# Nanobody mutations at the interface with an NTF2 family protein

The target is a nuclear transport factor 2 (NTF2) family protein from Acidobacteriota.

Target sequence: MSESDNTKVVESIFANFGRGDVPGVLAALAEDVEWLIPGPSIIPYAGLRRGHEEVAQFFMALGGAVEFEQFEPREFVAQGDTIIVLGFERGRVRATEKVFDNPWAMRFQLRRRRVVSFRSYEDTAAVAAAFSPQ

Starting nanobody, numbered sequentially rather than by an antibody scheme: QVQLQESGGGLVQPGGSLRLSCAASGDVSSINSVGWYRQSPGKQRELVATISRSGSTLHVYSVKGRFTISRENAKNAWYLQMNSLKPEDTGVYYCHAIRSLLTESWGQGTQVTVSS

Predicted complex (target, then binder):
Amino acid sequence: MSESDNTKVVESIFANFGRGDVPGVLAALAEDVEWLIPGPSIIPYAGLRRGHEEVAQFFMALGGAVEFEQFEPREFVAQGDTIIVLGFERGRVRATEKVFDNPWAMRFQLRRRRVVSFRSYEDTAAVAAAFSPQ
Amino acid sequence: QVQLQESGGGLVQPGGSLRLSCAASGDVSSINSVGWYRQSPGKQRELVATISRSGSTLHVYSVKGRFTISRENAKNAWYLQMNSLKPEDTGVYYCHAIRSLLTESWGQGTQVTVSS
Repeated sequence: MSESDNTKVVESIFANFGRGDVPGVLAALAEDVEWLIPGPSIIPYAGLRRGHEEVAQFFMALGGAVEFEQFEPREFVAQGDTIIVLGFERGRVRATEKVFDNPWAMRFQLRRRRVVSFRSYEDTAAVAAAFSPQ
Repeated sequence: QVQLQESGGGLVQPGGSLRLSCAASGDVSSINSVGWYRQSPGKQRELVATISRSGSTLHVYSVKGRFTISRENAKNAWYLQMNSLKPEDTGVYYCHAIRSLLTESWGQGTQVTVSS
């Protein structure tokens, strides 16, 4: 039951993100969600966030910083309450106009059909370089 | 294609109010969300507020309680009501529409200056 249901929840997150529906993404998250985007502070949306309000601020920071040219969830792997999604993105940093290619893996942990923990694993060096004016 | 036109910017004293308007034309029915961004000289453009197709709104911490995004479906228009304005609110304000993550449109921007 839980792996198929959990996969559908994560698929809905990507579908809602893909249409720009941040409230739809938040609806799939637990109220006490932990949400981690790795990277140095030059990446304005990196860091650990807790709860819906802070995750909403992440999405607002991301939208203000990056214009996506590609965003592709590619492979879903489910084990118990954990979903790993392998994918790719190409983004253009609005402030520098530099482009980054960022292969990623995103780990979702679910409880009662809500995401309680999210962490991205990605090429933070490529992303950070695109944010650098140099 | 979606075209966006902002209006309502200007010079205002601290503590004052302004209402920004964004009118959309073209393929308006395809818009999934509208946001207001602002950009101060030498800074990155930041999202200030967004409203979804369902009417749900989000505001950044720095404007929460002071700014309110809204929409008027009959006119294909969105608004940013800005109250209790502060000098740090100064910048160019842009209307932004998303049809999908890869399909966005921007207005030309309207200047807001908060100065005594």

All structures and effects on binding described here are computed, and none has been tested experimentally.

## CDR2 and the target's helices

Design 1 introduces Leu58Tyr into the starting binder, which serves as the working design. Put simply, the mutation is predicted to make the binder stick much less tightly. Leu58, in CDR2, rests against target Val22, Pro23, Ala56 and Met60, whereas the tyrosine variant has no reliable docked structure. This nonpolar patch may lack room for an aromatic ring and its hydroxyl.

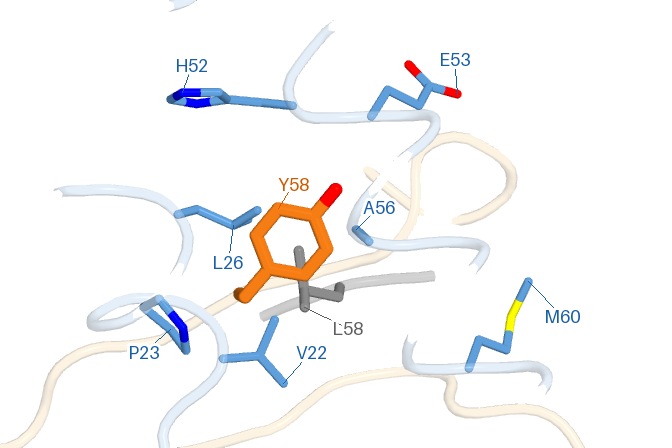
Leu58Tyr near target Val22, Pro23, Ala56 and Met60, with the old side chain gray, the new one orange and target residues blue. In every panel, a dashed line is a polar contact in that particular model; the discussion ignores those that don't recur across predictions.

## CDR3 and the target's strand

Design 2 carries Leu102Arg, which is expected to weaken the interaction greatly. The CDR3 leucine lies along a target strand at Phe68, Glu69 and Gln70. With arginine, the binder cannot be placed with confidence, which suggests that nonpolar packing matters more here than a charge complementary to Glu69.

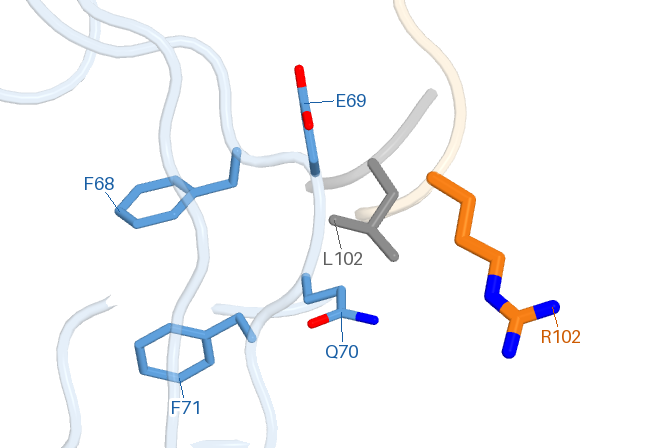
Leu102Arg laid onto the earlier pose, beside target Phe68, Glu69, Gln70 and Phe71.

Design 3 combines His59Trp and Leu102Lys. Relative to the working design, the pair is likely detrimental to binding. His59 in CDR2 only grazes target Met60, while Leu102 supplies packing on the strand. The variant's placement is uncertain, and although lysine may share arginine's drawback, its effect cannot be separated from the tryptophan's.

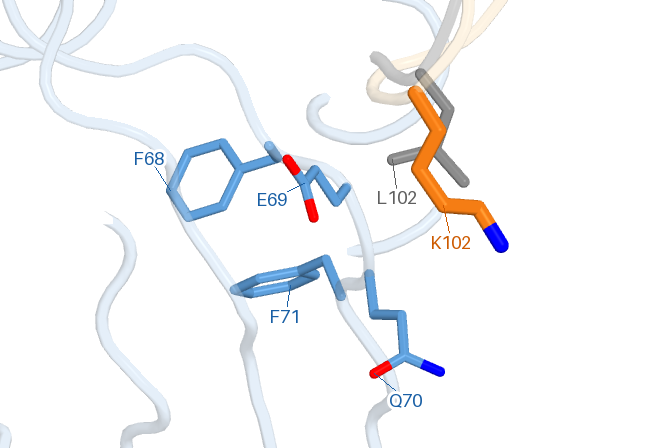
Leu102Lys beside target Phe68, Glu69, Gln70 and Phe71.

Design 4, Thr103Gly, is judged far worse in predicted binding. Thr103 has no persistent contact with the target, so contacts do not explain why the variant lacks a dependable pose. Glycine may loosen CDR3 next to Leu101 and Leu102, which do touch the target.

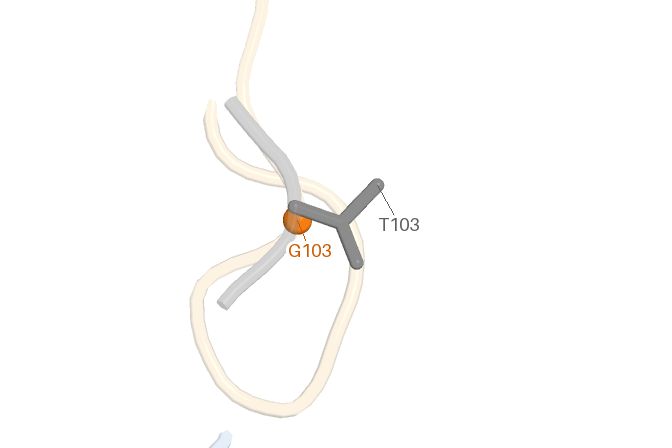
Thr103Gly laid onto the earlier pose, with no target residue close enough to draw.

## The surface around target Gly18, Arg19 and Gly20

Design 5 pairs Thr50Gly with Arg99Lys. After these mutations, the computed affinity is much lower. Thr50 in CDR2 brushes target Met60, Arg99 in CDR3 brushes target Arg19, and no clear binding mode emerges once they are replaced. Such marginal contacts explain little, though either residue may support the binder's own structure.

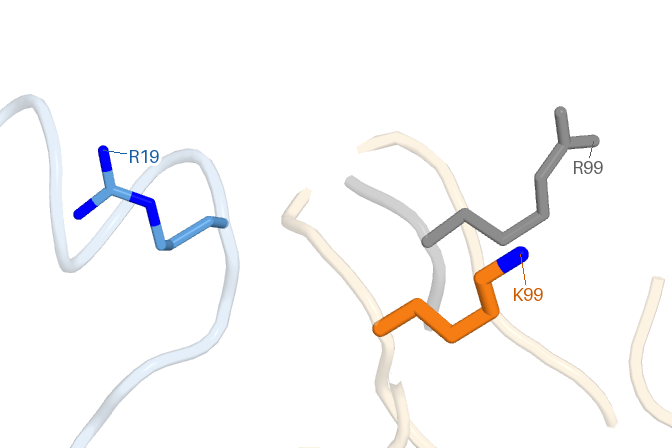
Arg99Lys near target Arg19.

Design 6 contains Ile98Gln and Leu102Phe, which together make the modeled binder hold the target less tightly. Ile98 in CDR3 covers target Gly20, and Leu102 lies on the strand. One mutation adds polarity and the other a rigid ring, and either could account for the poorly defined complex.

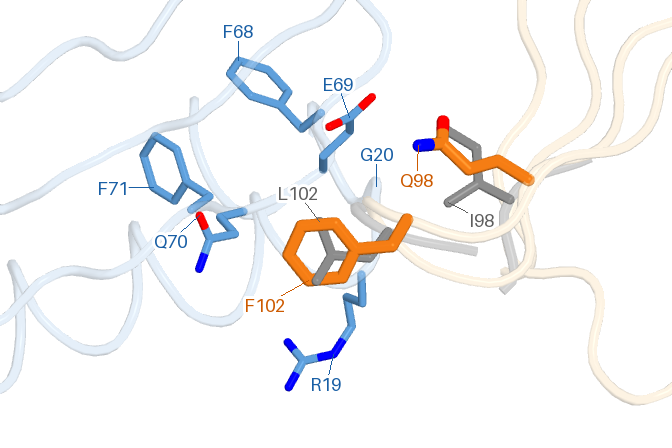
Ile98Gln and Leu102Phe near target Arg19, Gly20 and the Phe68 to Phe71 strand.

Design 7 combines Leu58Phe and Leu101Ile, and the predicted effect is a much weaker interaction. Leu101 in CDR3 nestles among target Phe17, Gly18, Phe68 and Phe71, with a backbone hydrogen bond to Gly18. The variant yields no trustworthy pose. Isoleucine branches nearer the backbone and might disturb this fit, but the ring at position 58 could be enough on its own.

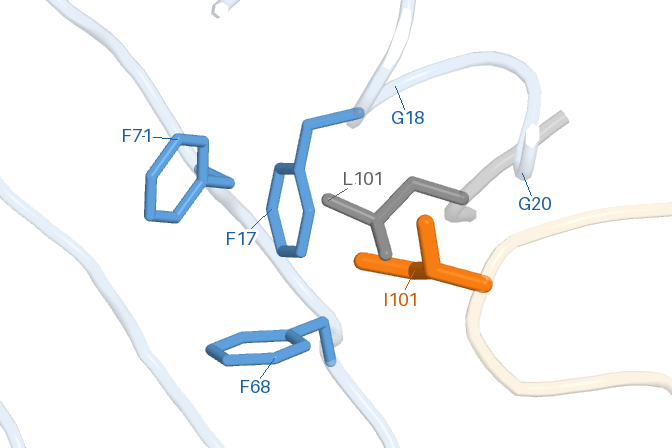
Leu101Ile among target Phe17, Gly18, Phe68 and Phe71.

Design 8, with Thr50Lys and Ile98Phe, is likely very detrimental to binding. Larger side chains replace a light touch on target Met60 and the packing on target Gly20, and the docking becomes unreliable. Crowding is plausible at either site, as is a penalty for burying the lysine's charge.

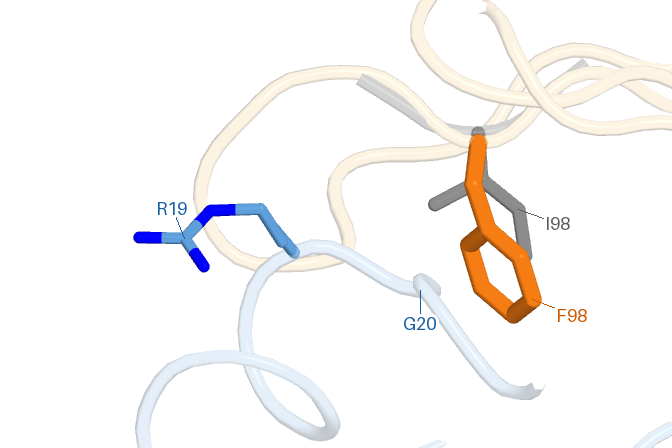
Ile98Phe laid onto the earlier pose, near target Arg19 and Gly20.

Design 9 joins Leu58Tyr with Leu101Gly. Compared with the working design, its predicted binding is far worse, and its position on the target is unresolved. Glycine removes the side chain that meets target Phe17, Phe68 and Phe71. However, Leu58Tyr alone already causes a large predicted loss, so the cost of the glycine is unknown.

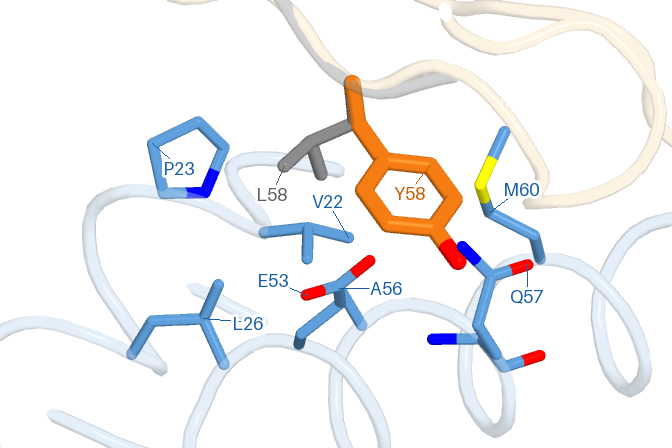
Leu58Tyr laid onto the earlier pose, near target Val22, Pro23, Ala56 and Met60.

Design 10 introduces Ser56Ile and Ile98Arg. After these mutations, the predicted affinity is higher, and this becomes the working design. Ile56 in CDR2 keeps the serine's contact with target Pro23 and offers more nonpolar surface to the proline ring. Arg98 gives up the packing on target Gly20 and sits near the like-charged target Arg94, which is not obviously helpful.

Elsewhere, binder Asn32 gains a hydrogen bond to the backbone of target Arg19, and binder Glu104 stops packing on target Glu67. The gain could come from either mutation or from these adjustments.

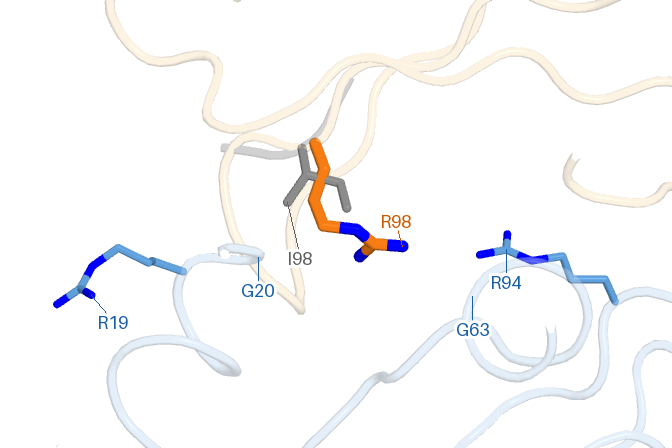
Ile98Arg near target Arg19, Gly20, Gly63 and Arg94.

## CDR2 near target Met60 and the flanking CDR3 contacts

Design 11 adds Thr50Trp to the new working design. The mutation is predicted to loosen the binder's hold considerably. Threonine only just reaches target Met60, and with tryptophan no convincing complex is obtained. A light contact need not mean spare room, and the indole may simply not fit.

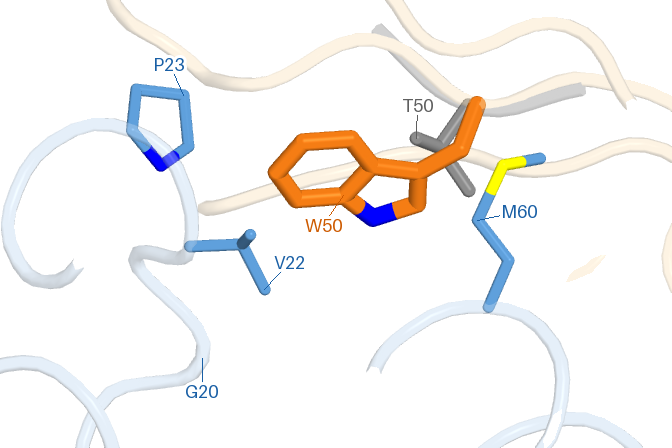
Thr50Trp laid onto the earlier pose, near target Gly20, Val22, Pro23 and Met60.

Design 12 carries Leu58Ile and Glu104Trp, which together are expected to weaken the interaction. In the working design, Leu58 contacts target Ala56 and Met60, and Glu104 in CDR3 forms a salt bridge with target Arg94 despite lying near target Glu67.

The variant docks differently: Ile58 meets target Pro23, Leu26, Ala27 and His52, while Trp104 lies on target Met60, Gly63 and Gly64. Losing the salt bridge and exposing a large hydrophobic ring may encourage the shift, but this design alone cannot separate the mutations.

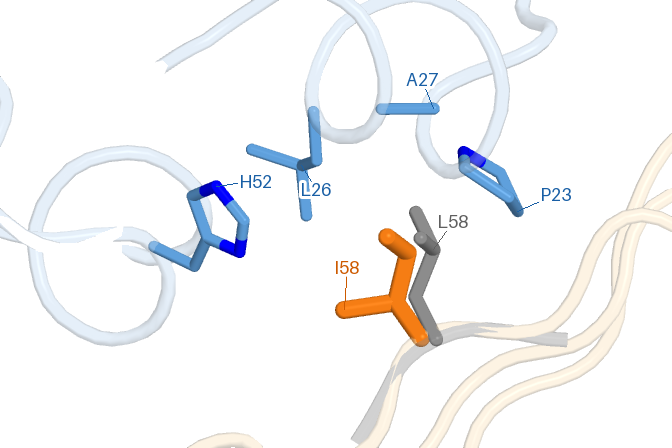
Leu58Ile with the old binder laid onto the new pose, near target Pro23, Leu26, Ala27 and His52.

Design 13, with Leu58Asn and Leu102Arg, is likely far less favorable for binding than the working design. Polar side chains replace the leucines on target Ala56 and Met60 and on the strand, leaving no well-supported pose. Leu102Arg is already damaging alone in design 2, so little can be concluded about asparagine.

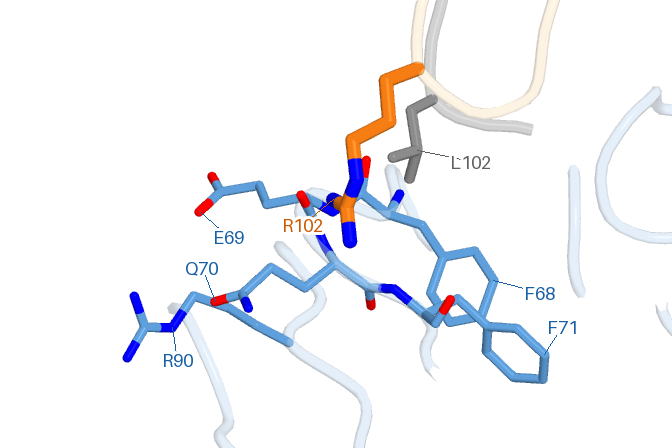
Leu102Arg laid onto the earlier pose, near target Phe68 to Phe71 and Arg90.

Design 14 combines Ser52His and Leu101Val, and its computed binding is judged much worse. Ser52 in CDR2 touches target Pro23, and Leu101 reaches into the phenylalanine cluster, but the variant cannot be reliably docked. Histidine may crowd the proline, or valine may be too short to fill the cluster.

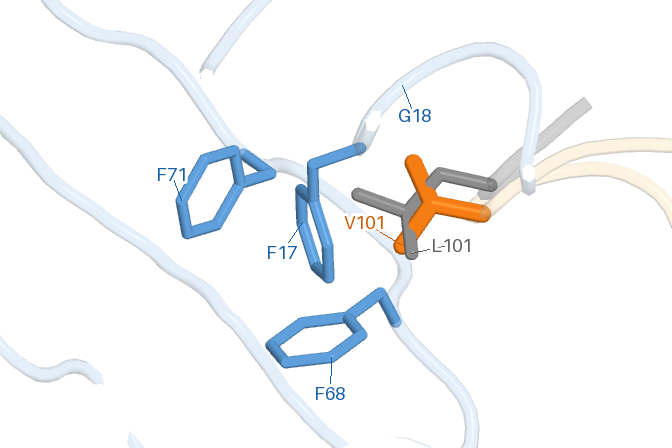
Leu101Val among target Phe17, Gly18, Phe68 and Phe71.

Design 15 makes the single mutation Leu58Ile. The predicted affinity is much higher, and the variant becomes the working design. Isoleucine touches the same target residues as leucine, Ala56 and Met60, so the contacts alone do not explain the gain. Its branching may fit this surface better or steady the local backbone while keeping the side chain compact and nonpolar. The result also points to Glu104Trp, alone or in combination, as the liability in design 12.

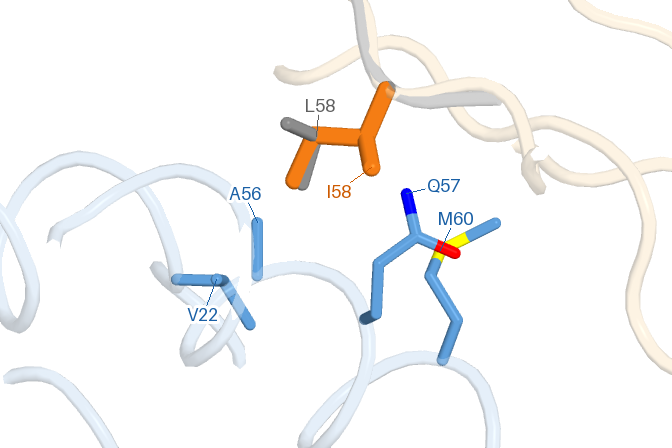
Leu58Ile near target Val22, Ala56, Gln57 and Met60.

Design 16 adds Thr50Glu and Arg99Trp, which are predicted to make the binder stick far less tightly. Thr50 now packs against target Met60, whereas Glu50 only skims target Val22. Trp99, like the arginine, scarcely reaches target Arg19, and binder Tyr37 loses its hydrogen bond to the backbone of target Gly63. A carboxylate probably suits this nonpolar surface poorly, although the tryptophan may also contribute.

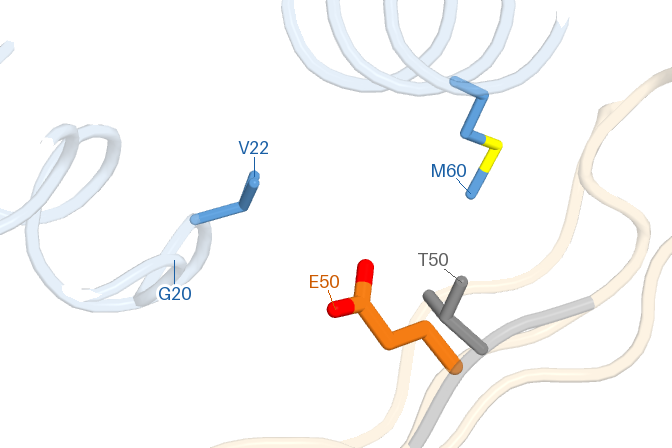
Thr50Glu near target Gly20, Val22 and Met60.

## The interface as a whole

Design 15 is the best overall, carrying Ser56Ile, Leu58Ile and Ile98Arg. Its interface is modeled with confidence, and its predicted binding is far better than that of the starting nanobody.

Final sequence: QVQLQESGGGLVQPGGSLRLSCAASGDVSSINSVGWYRQSPGKQRELVATISRSGITIHVYSVKGRFTISRENAKNAWYLQMNSLKPEDTGVYYCHARRSLLTESWGQGTQVTVSS

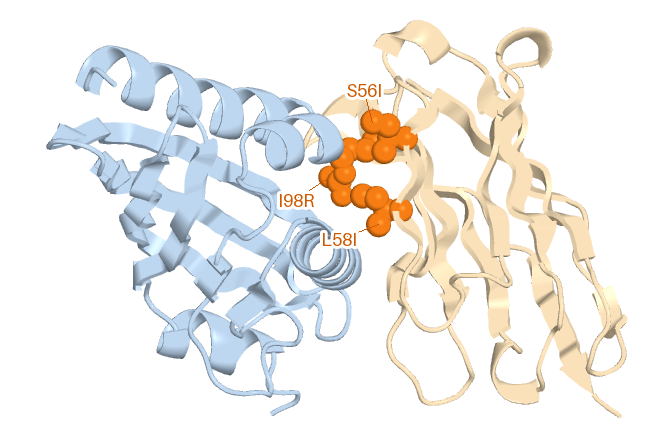
The final complex, with the target pale blue, the binder pale orange and the side chains that differ from the start as orange spheres.

The predictions favor compact, mostly nonpolar side chains against the target's helices. Binder Leu47, Thr50, Ile58 and Val60 surround target Met60, while Ser52 and Ile56 meet target Pro23. Isoleucine at position 58 has the clearest individual support, since Ile56 and Arg98 are only tested together. In CDR3, the predictions favor leucine at position 101, against target Phe17, Phe68 and Phe71, and at position 102, along the strand, although position 101 is never changed alone.

Polar contacts complete the modeled interface. Binder Asn32, Tyr37 and Leu101 hydrogen bond to the backbone of target Arg19, Gly63 and Gly18, respectively. Binder Lys64 forms a salt bridge with target Glu53, as does binder Glu104 with target Arg94.

The predictions argue most directly against tyrosine at position 58, tryptophan at 50, arginine at 102 and glycine at 103. Paired mutations also caution against replacing Glu104 with tryptophan or putting a charge at position 50. Overall, they favor small refinements of aliphatic shape over added aromatic bulk or charge on the packed surfaces.